Designing a minibinder against phosphoribosylformylglycinamidine cyclo-ligase

The target is phosphoribosylformylglycinamidine cyclo-ligase from a marine sediment metagenome.

Target sequence: MPDMYRKDDIDVAGFAVGIIEKSAIINSSLVNEGDIIAGIPSSGVHSNGFSLVRKIIKDKKLDLQKKYDWAGGKSLGDLLLTPTKLYFKIIDRMIKNKVEIHGISHITGGGFYENINRIIPGNMNASISKGSWKIPAIFKFLQDLGNIDRDEMFRVFNMGIGMVIITSPGGFDKARNIAGELGEDIYNIGTVTRGNGKVIIEES

Starting binder sequence: REYYVYAEVLLFDKRTKEYLTVSLFIEIKGDNLKIVEASSEELAEIVKEKFPEVLEEIKEIGKELIAEAN

This is the structural model for those sequences.
């Protein structure tokens, strides 16, 4: 388990609260073939995969203060401490506008494979199109330095998607409109297909 | 109808001077709160250990929202 944070250094500044029907999160029976898999971007690495990040930093003796052009002139330290993105506003707005949410999961430990598998039925697959969103450059940087396989990257890191929502095609259209009103991005990153409970990440 | 409570907790790291968030999916059974999913397990554990009063307030707000939805 990563020890990125020291609890004595952490304070609460606030919180927001909403509700969502349980059937949208743990009831895979709502998921239909042809449903859209929507991805809401992450702001970066967030808090997952930091054991591997620390190993890479140590093994390659990286200077966390060194700045990189691919990072827009930011340092690796700056990128790793980028705040985790808030999803509450877009989710709350979707619920209030009765967007059909058939499944929802954060992309946390276990990455795409475990977190998306959890919300699809055993007779279906999640077919993910890798080229449908922009993967932040920090992930390529870490992958190259760590000589990490593609599938391992998608198991350890969020790869630029912090939250996944499964919805009908019409629900995705509504979700996209809501995201636009909030100044947020949301991507159609894949489709639910017939299968055997697998998450398949395809090159597009 | 049955609901999860969805919460996003805004945190401040005094060492780094940065704001952080943790998103929580919470199940309420009677008067008990269980975090069933979190965007960061490490931050969720910190909230549970250091800020149980925040979780109590989230629970009470969540119960009110569920009651209003039903």
């Amino acid at each position: 388990m990563p020890d990125m944070y020291r609890k004595d250094d952490i304070d609460v500044a606030g919180f927001a609260v909403g509700i969502i029907e349980k059937s949208a999160i743990i009831n895979s029976s709502l998921v239909n073939e042809g449903d859209i898999i929507a991805g809401i971007p992450s702001s970066g690495v967030h808090s997952n995969g930091f054991s591997l990040v620390r190993k890479i930093i140590k093994d390659k003796k990286l200077d966390l203060q060194k700045k990189y052009d691919w990072a827009g002139g930011k340092s690796l330290g700056d990128l790793l401490l980028t705040p985790t993105k808030l999803y509450f506003k877009i989710i709350d707005r979707m619920i209030k506008n009765k967007v059909e949410i058939h499944g929802i999961s954060h992309i946390t430990g276990g990455g795409f494979y475990e977190n998306i598998n959890r919300i699809i039925p055993g007779n279906m697959n999640a077919s993910i199109s890798k080229g449908s969103w922009k993967i932040p450059a920090i992930f390529k940087f870490l992958q190259d330095l760590g000589n990490i396989d593609r599938d391992e990257m998608f198991r350890v890191f969020n790869m630029g998607i912090g939250m996944v929502i499964i919805t009908s095609p019409g629900g995705f259209d509504k979700a996209r409109n809501i995201a636009g009103e909030l100044g947020e991005d949301i991507y159609n990153i894949g489709t639910v297909t017939r299968g055997n409970g697998k998450v398949i990440i395809e090159e597009s | 109808r049955e609901y999860y409570v969805y919460a996003e907790v805004l945190l401040f790291d005094k060492r780094t001077k940065e704001y952080l968030t943790v998103s929580l999916f919470i199940e309420i059974k009677g008067d008990n709160l269980k975090i069933v999913e979190a965007s960061s397990e490490e931050l969720a554990e910190i909230v549970k250990e250091k800020f149980p009063e925040v979780l109590e307030e989230i629970k009470e707000i969540g119960k009110e929202l569920i009651a209003e939805a039903n």

All structures and binding effects here are model predictions, not experimental findings.

(1) Let's talk about L11->F + K14->Y + L65->I. In the starting binder, our first parent, strand residue L11 touches target I10 and V12, loop residue K14 salt-bridges target D11, and helical L65 lies against target V17, G18 and I19. The set is predicted to help binding and gives us a new parent. F11 adds contact with target D11, Y14 gives up the salt bridge, and I65 loses target G18. The larger ring at 11 may cover the target better, but no substitution can be credited alone.

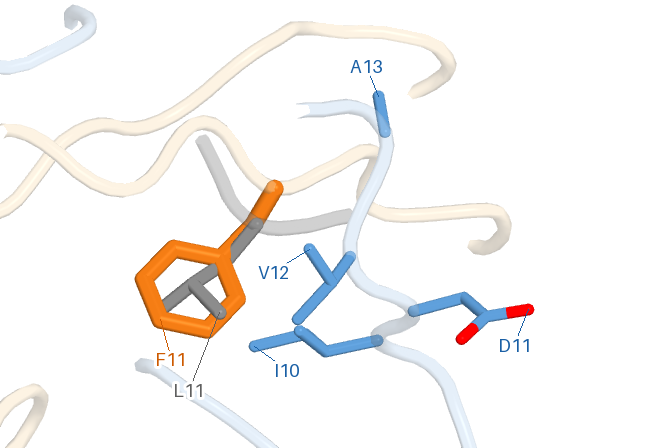
L11->F beside target I10, D11, V12 and A13, with the old side chain gray, the new one orange and target residues blue. These views use one predicted model apiece and draw its polar contacts as dashes; the text follows the consensus of the predictions, so the two can differ.

(2) S39->D alters a loop serine resting against target H106. This change leaves predicted affinity about the same, and the parent stays. Aspartate keeps that contact, suggesting that either small polar side chain fits.

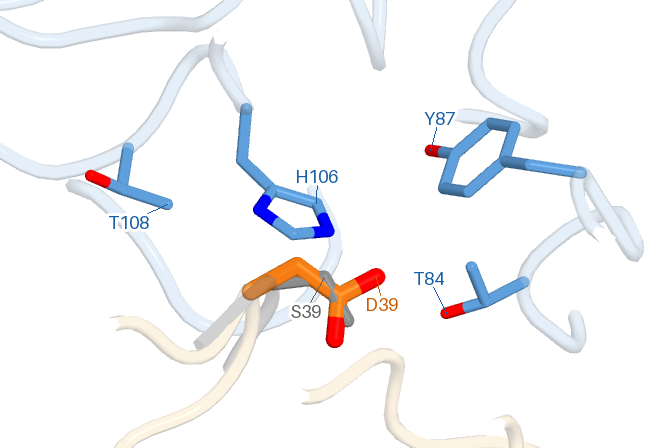
S39->D near target T84, Y87, H106 and T108.

(3) E8->Y replaces a first-strand glutamate that pairs backbones with target A16 and hydrogen-bonds to the backbone of target Y87 and F88. With tyrosine engineered in, the target is expected to find the binder a far looser partner, so it is dropped. The variant cannot be placed reliably on the target. A bulky ring probably cannot replace a carboxylate nestled against backbone amides.

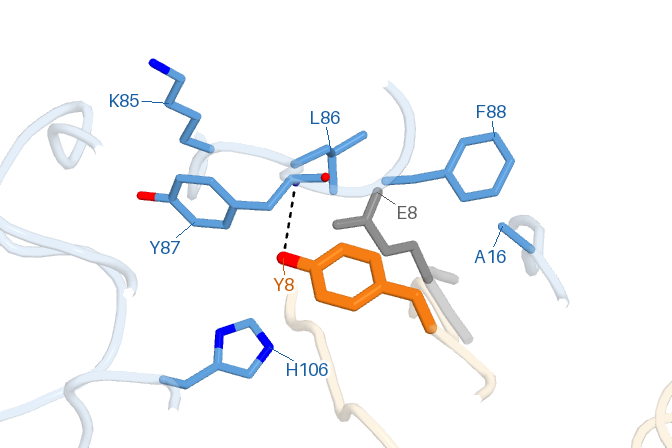
E8->Y with target A16, L86, Y87 and F88.

(4) E8->D + V9->I + I46->Y shortens that glutamate and changes V9, which touches target V12, and helical I46, which touches target Y5 and K7. When these enter the parent, modelled binding declines, and none is kept. D8 still bonds to target F88 but no longer to Y87, while I9 adds target F15 and Y46 bonds to the backbone of target R6 and K7. Aspartate may be too short, though its effect is not isolated.

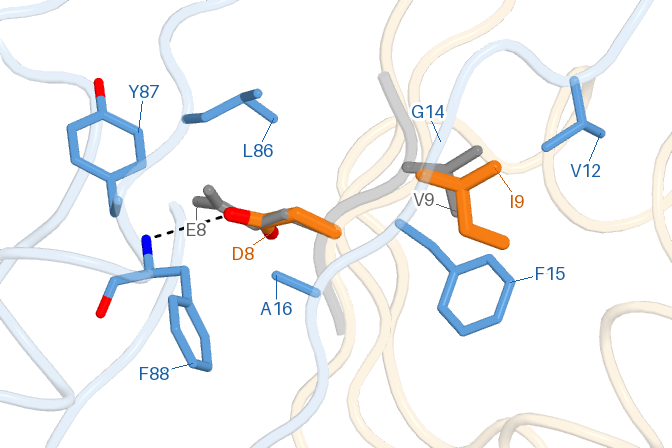
E8->D + V9->I near target V12, F15, Y87 and F88.

(5) Let's talk about L24->M, at a second-strand position with no lasting target contact. It helps predicted binding, and this variant becomes the parent. Methionine makes no lasting contact either, although neighbouring binder S23 gains a hydrogen bond to target H106. The benefit may be indirect, since its own contacts do not explain it.

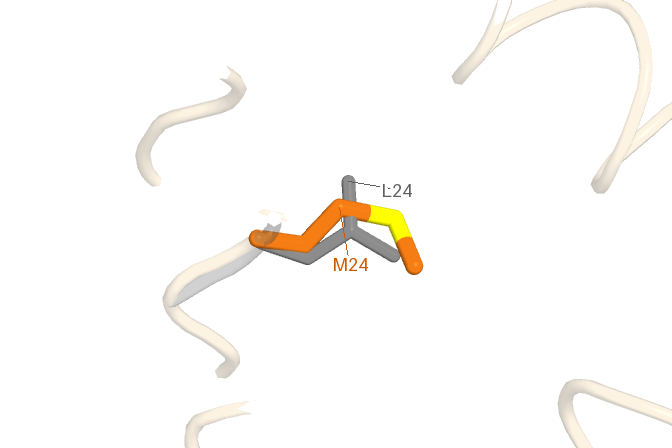
L24->M, with no target residue near enough to draw.

(6) In E2->K + F25->Y + L43->M, the original E2 salt-bridges target K22, second-strand F25 sits among target I20, I25, I104 and H106, and L43 touches target Y5. These changes greatly decrease computed affinity and are discarded. K2 loses the salt bridge, Y25 loses target I104 and H106, and M43 only grazes target I10. Charge repulsion and poorer packing could both contribute.

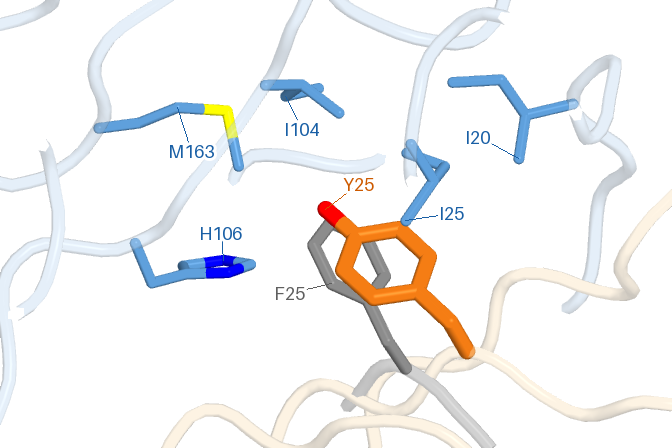
F25->Y among target I20, I25, I104, H106 and M163.

(7) Next comes E37->D + F51->H + I65->K. Third-strand E37 touches target S105, hydrogen-bonds to target H106 and salt-bridges target R118; F51 meets target D11 and V12; I65 meets target V17 and I19. The resulting binder is predicted to be a looser partner, so the parent stands. Most contacts survive, although D37 loses target S105. Placing polar groups beside hydrophobic residues may cost something, but the contacts single out no cause.

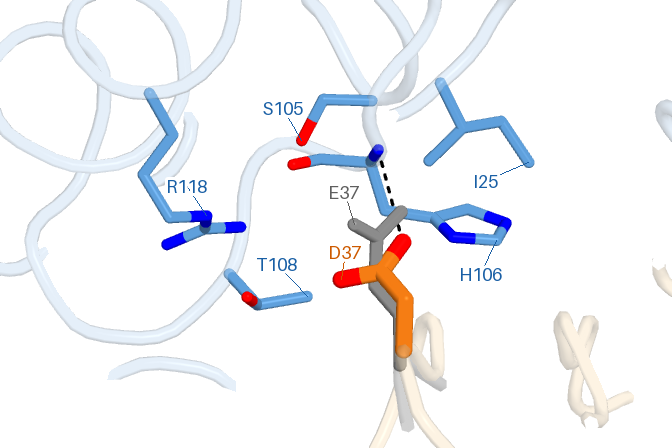
E37->D near target S105, H106 and R118.

(8) I61->V + I65->A trims the second helix, where I61 covers target F15 and V17, and I65 covers target V17 and I19. When both are introduced, modelled binding holds about steady, and the parent is retained. V61 keeps only target V17, and A65 just brushes target I19. This stretch of helix apparently needs little bulk.

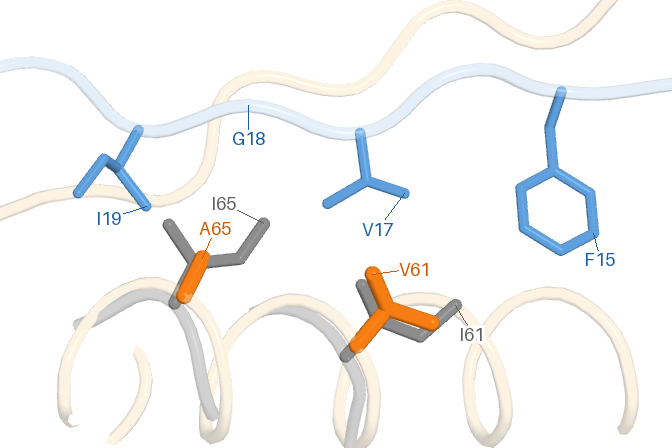
I61->V + I65->A facing target F15, V17, G18 and I19.

(9) Consider F25->V + E41->D, which removes the ring lying among target I20, I25, I104 and H106 and shortens a helical glutamate that scarcely reaches target S47. The pair badly hurts predicted binding and is set aside. V25 only skims target I26, and D41 has no persistent contact. Valine probably underfills the hydrophobic site, although the two substitutions are not separated.

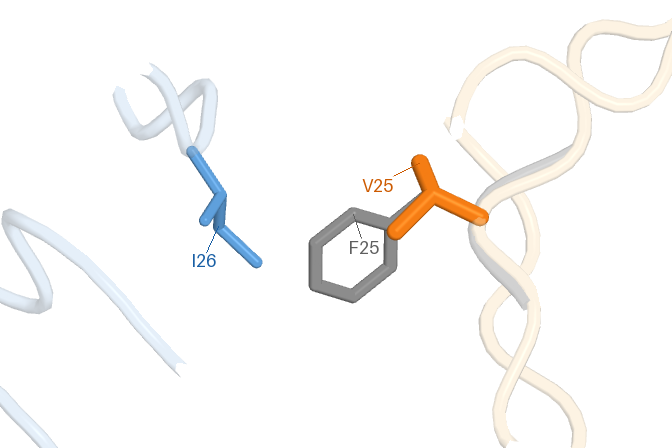
F25->V near target I26, with the old binder overlaid on the new pose.

(10) Y3->L + Y6->D + E37->D changes two first-strand tyrosines, Y3 against target I19 and E21 and Y6 against target F88 and I91, plus the glutamate serving target H106 and R118. Together they sharply decrease computed affinity and are not kept. No trustworthy pose emerges, so new contacts are unknown. Since E37->D allows a pose in variant 7, suspicion falls on losing the tyrosines, particularly on putting a charge at the hydrophobic site of Y6.

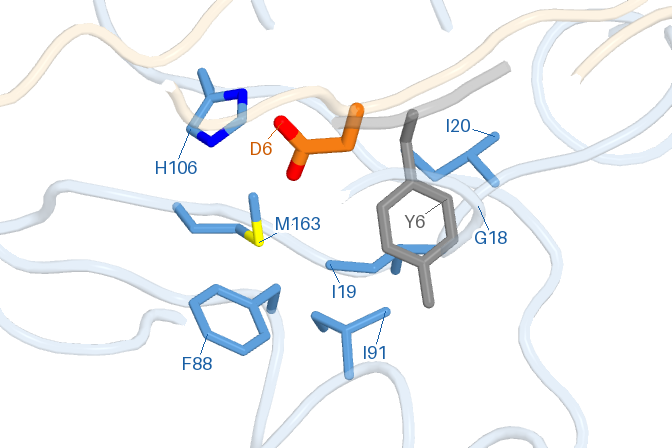
Y6->D with target I20, F88, I91 and M163.

(11) Y6->W + E57->I + I66->M enlarges the ring against target F88 and I91 and changes helical E57 and I66, which touch target F15 and I19 respectively. If these are engineered in, the target is expected to find a looser partner, so the parent stays. W6 adds target I20 and Y87, I57 keeps its contact, and M66 hardly reaches target I19. Binder F25 also loses target I104, so tryptophan may crowd its neighbours, though the cause is uncertain.

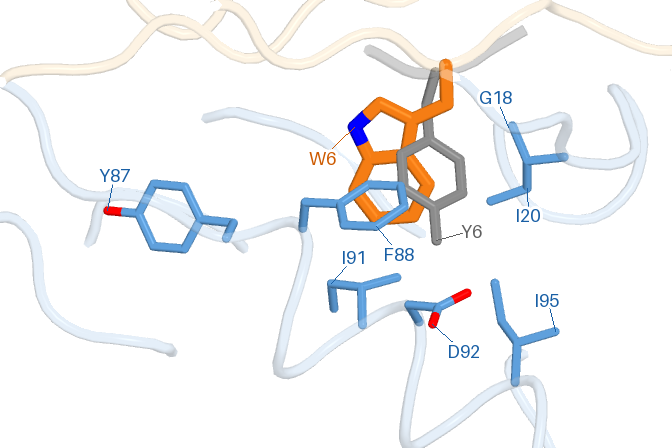
Y6->W among target I20, Y87, F88 and I91.

(12) F51->G removes a loop side chain lying on target D11 and V12. When it goes, predicted binding stays roughly level, and the parent is unchanged. Glycine makes no stable contact, while binder K50 gains a salt bridge to target D11. Either the ring contributes little or that bridge compensates.

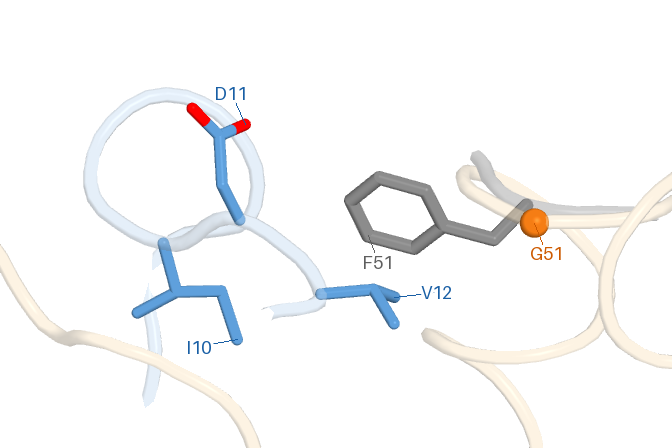
F51->G beside target I10, D11 and V12.

(13) Let's talk about Y3->L + E37->K + E41->K. Y3 touches target I19 and E21, E37 bonds to target H106 and R118, and E41 grazes target S47. The combination severely hurts modelled binding and is dropped. L3 keeps only target E21, and neither lysine holds a contact. Reversing the charge beside target R118 is a plausible cause, although Y3->L also appears in variant 10 and may share the blame.

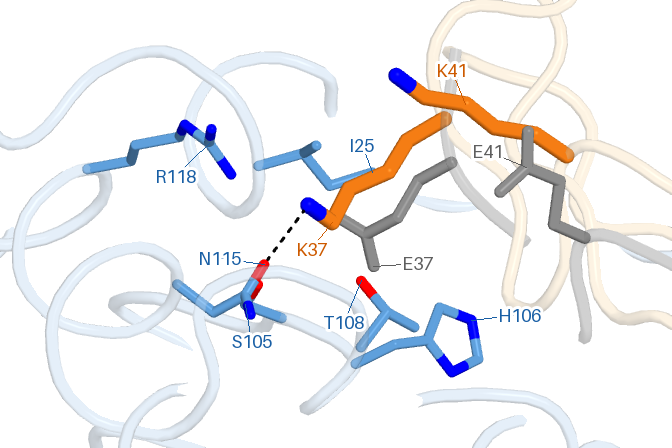
E37->K + E41->K near target S105, H106, N115 and R118.

(14) F25->Y now comes alone, adding a hydroxyl to the ring among target I20, I25, I104 and H106. This change greatly decreases predicted affinity and is rejected. Y25 loses target I104, and binder E37 loses its hydrogen bonds to target H106. The site seems to suit neither an added polar tip nor the much smaller valine, and this substitution could account for much of the drop in variant 6.

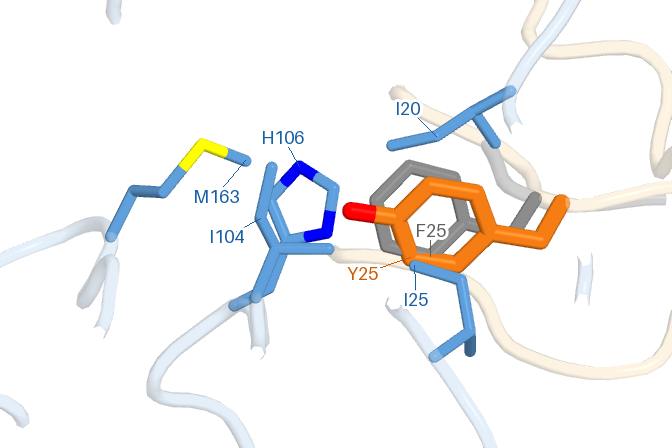
F25->Y with target I20, I25, I104, H106 and M163.

(15) In Y4->M + Y14->R, first-strand Y4 starts against target K22, I25 and I26, and loop residue Y14 against target D9 and D11. With both built in, the binder is predicted to be a tighter partner and becomes the parent. Binder M4 keeps target K22 and I25, while R14 salt-bridges target D11 and hydrogen-bonds to the backbone of target D8. Arginine plausibly suits this acidic stretch, but methionine may contribute, and variant 1 improves despite losing a salt bridge here.

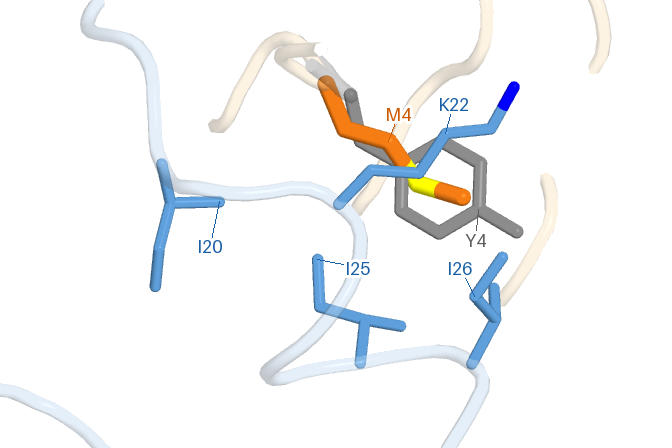
Y4->M beside target I20, K22, I25 and I26.

(16) K50->N changes a first-helix lysine that touches target K7 and hydrogen-bonds to the backbone of target K7 and I10. When it is introduced, computed binding holds about steady, and the parent remains. N50 still touches target K7 but loses those bonds, which suggests they add little.

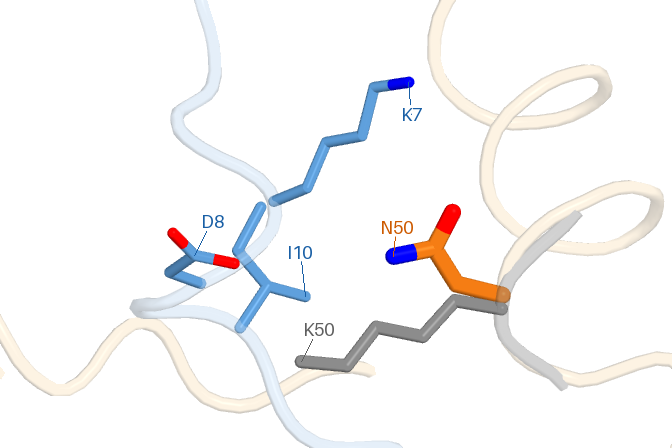
K50->N near target K7, D8 and I10.

The best design is variant 15, which carries Y4->M + L11->F + K14->R + L24->M + L65->I and is predicted to bind far better than the start.

Final binder sequence: REYMVYAEVLFFDRRTKEYLTVSMFIEIKGDNLKIVEASSEELAEIVKEKFPEVLEEIKEIGKEIIAEAN

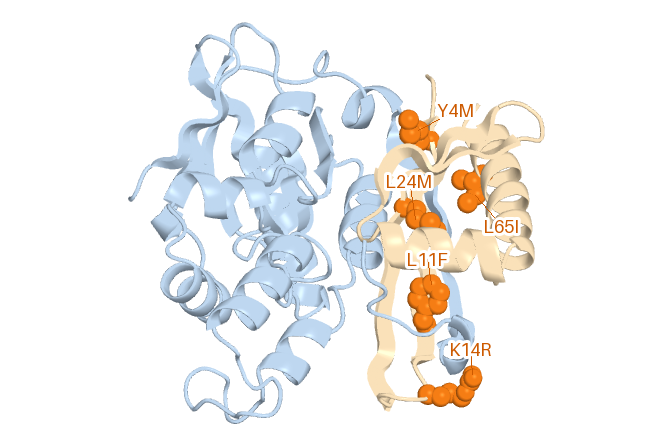
The whole final complex, with the target pale blue, the binder pale orange and side chains that differ from the start as orange spheres.

The predictions favor a binder whose first strand pairs along the target backbone between D9 and K22. The clearest side-chain preferences are glutamate at binder position 8, reaching the backbone of target Y87 and F88, and phenylalanine at 25, against target I25, I104 and H106. Evidence from combined substitutions also favors keeping Y6 against target F88 and I91, and E37 beside target H106 and R118. Methionine at 24 helps by itself, whereas hydrophobic binder residues M4, F11 and I65 and the basic R14 are supported only as parts of sets.

Binder positions 39, 50, 51, 61 and 65 tolerate some change in the models. The predictions argue against tyrosine at 8 or 25 and, less certainly, against shortening 8, 25 or 37, placing aspartate or tryptophan at 6, or putting a positive charge at 37.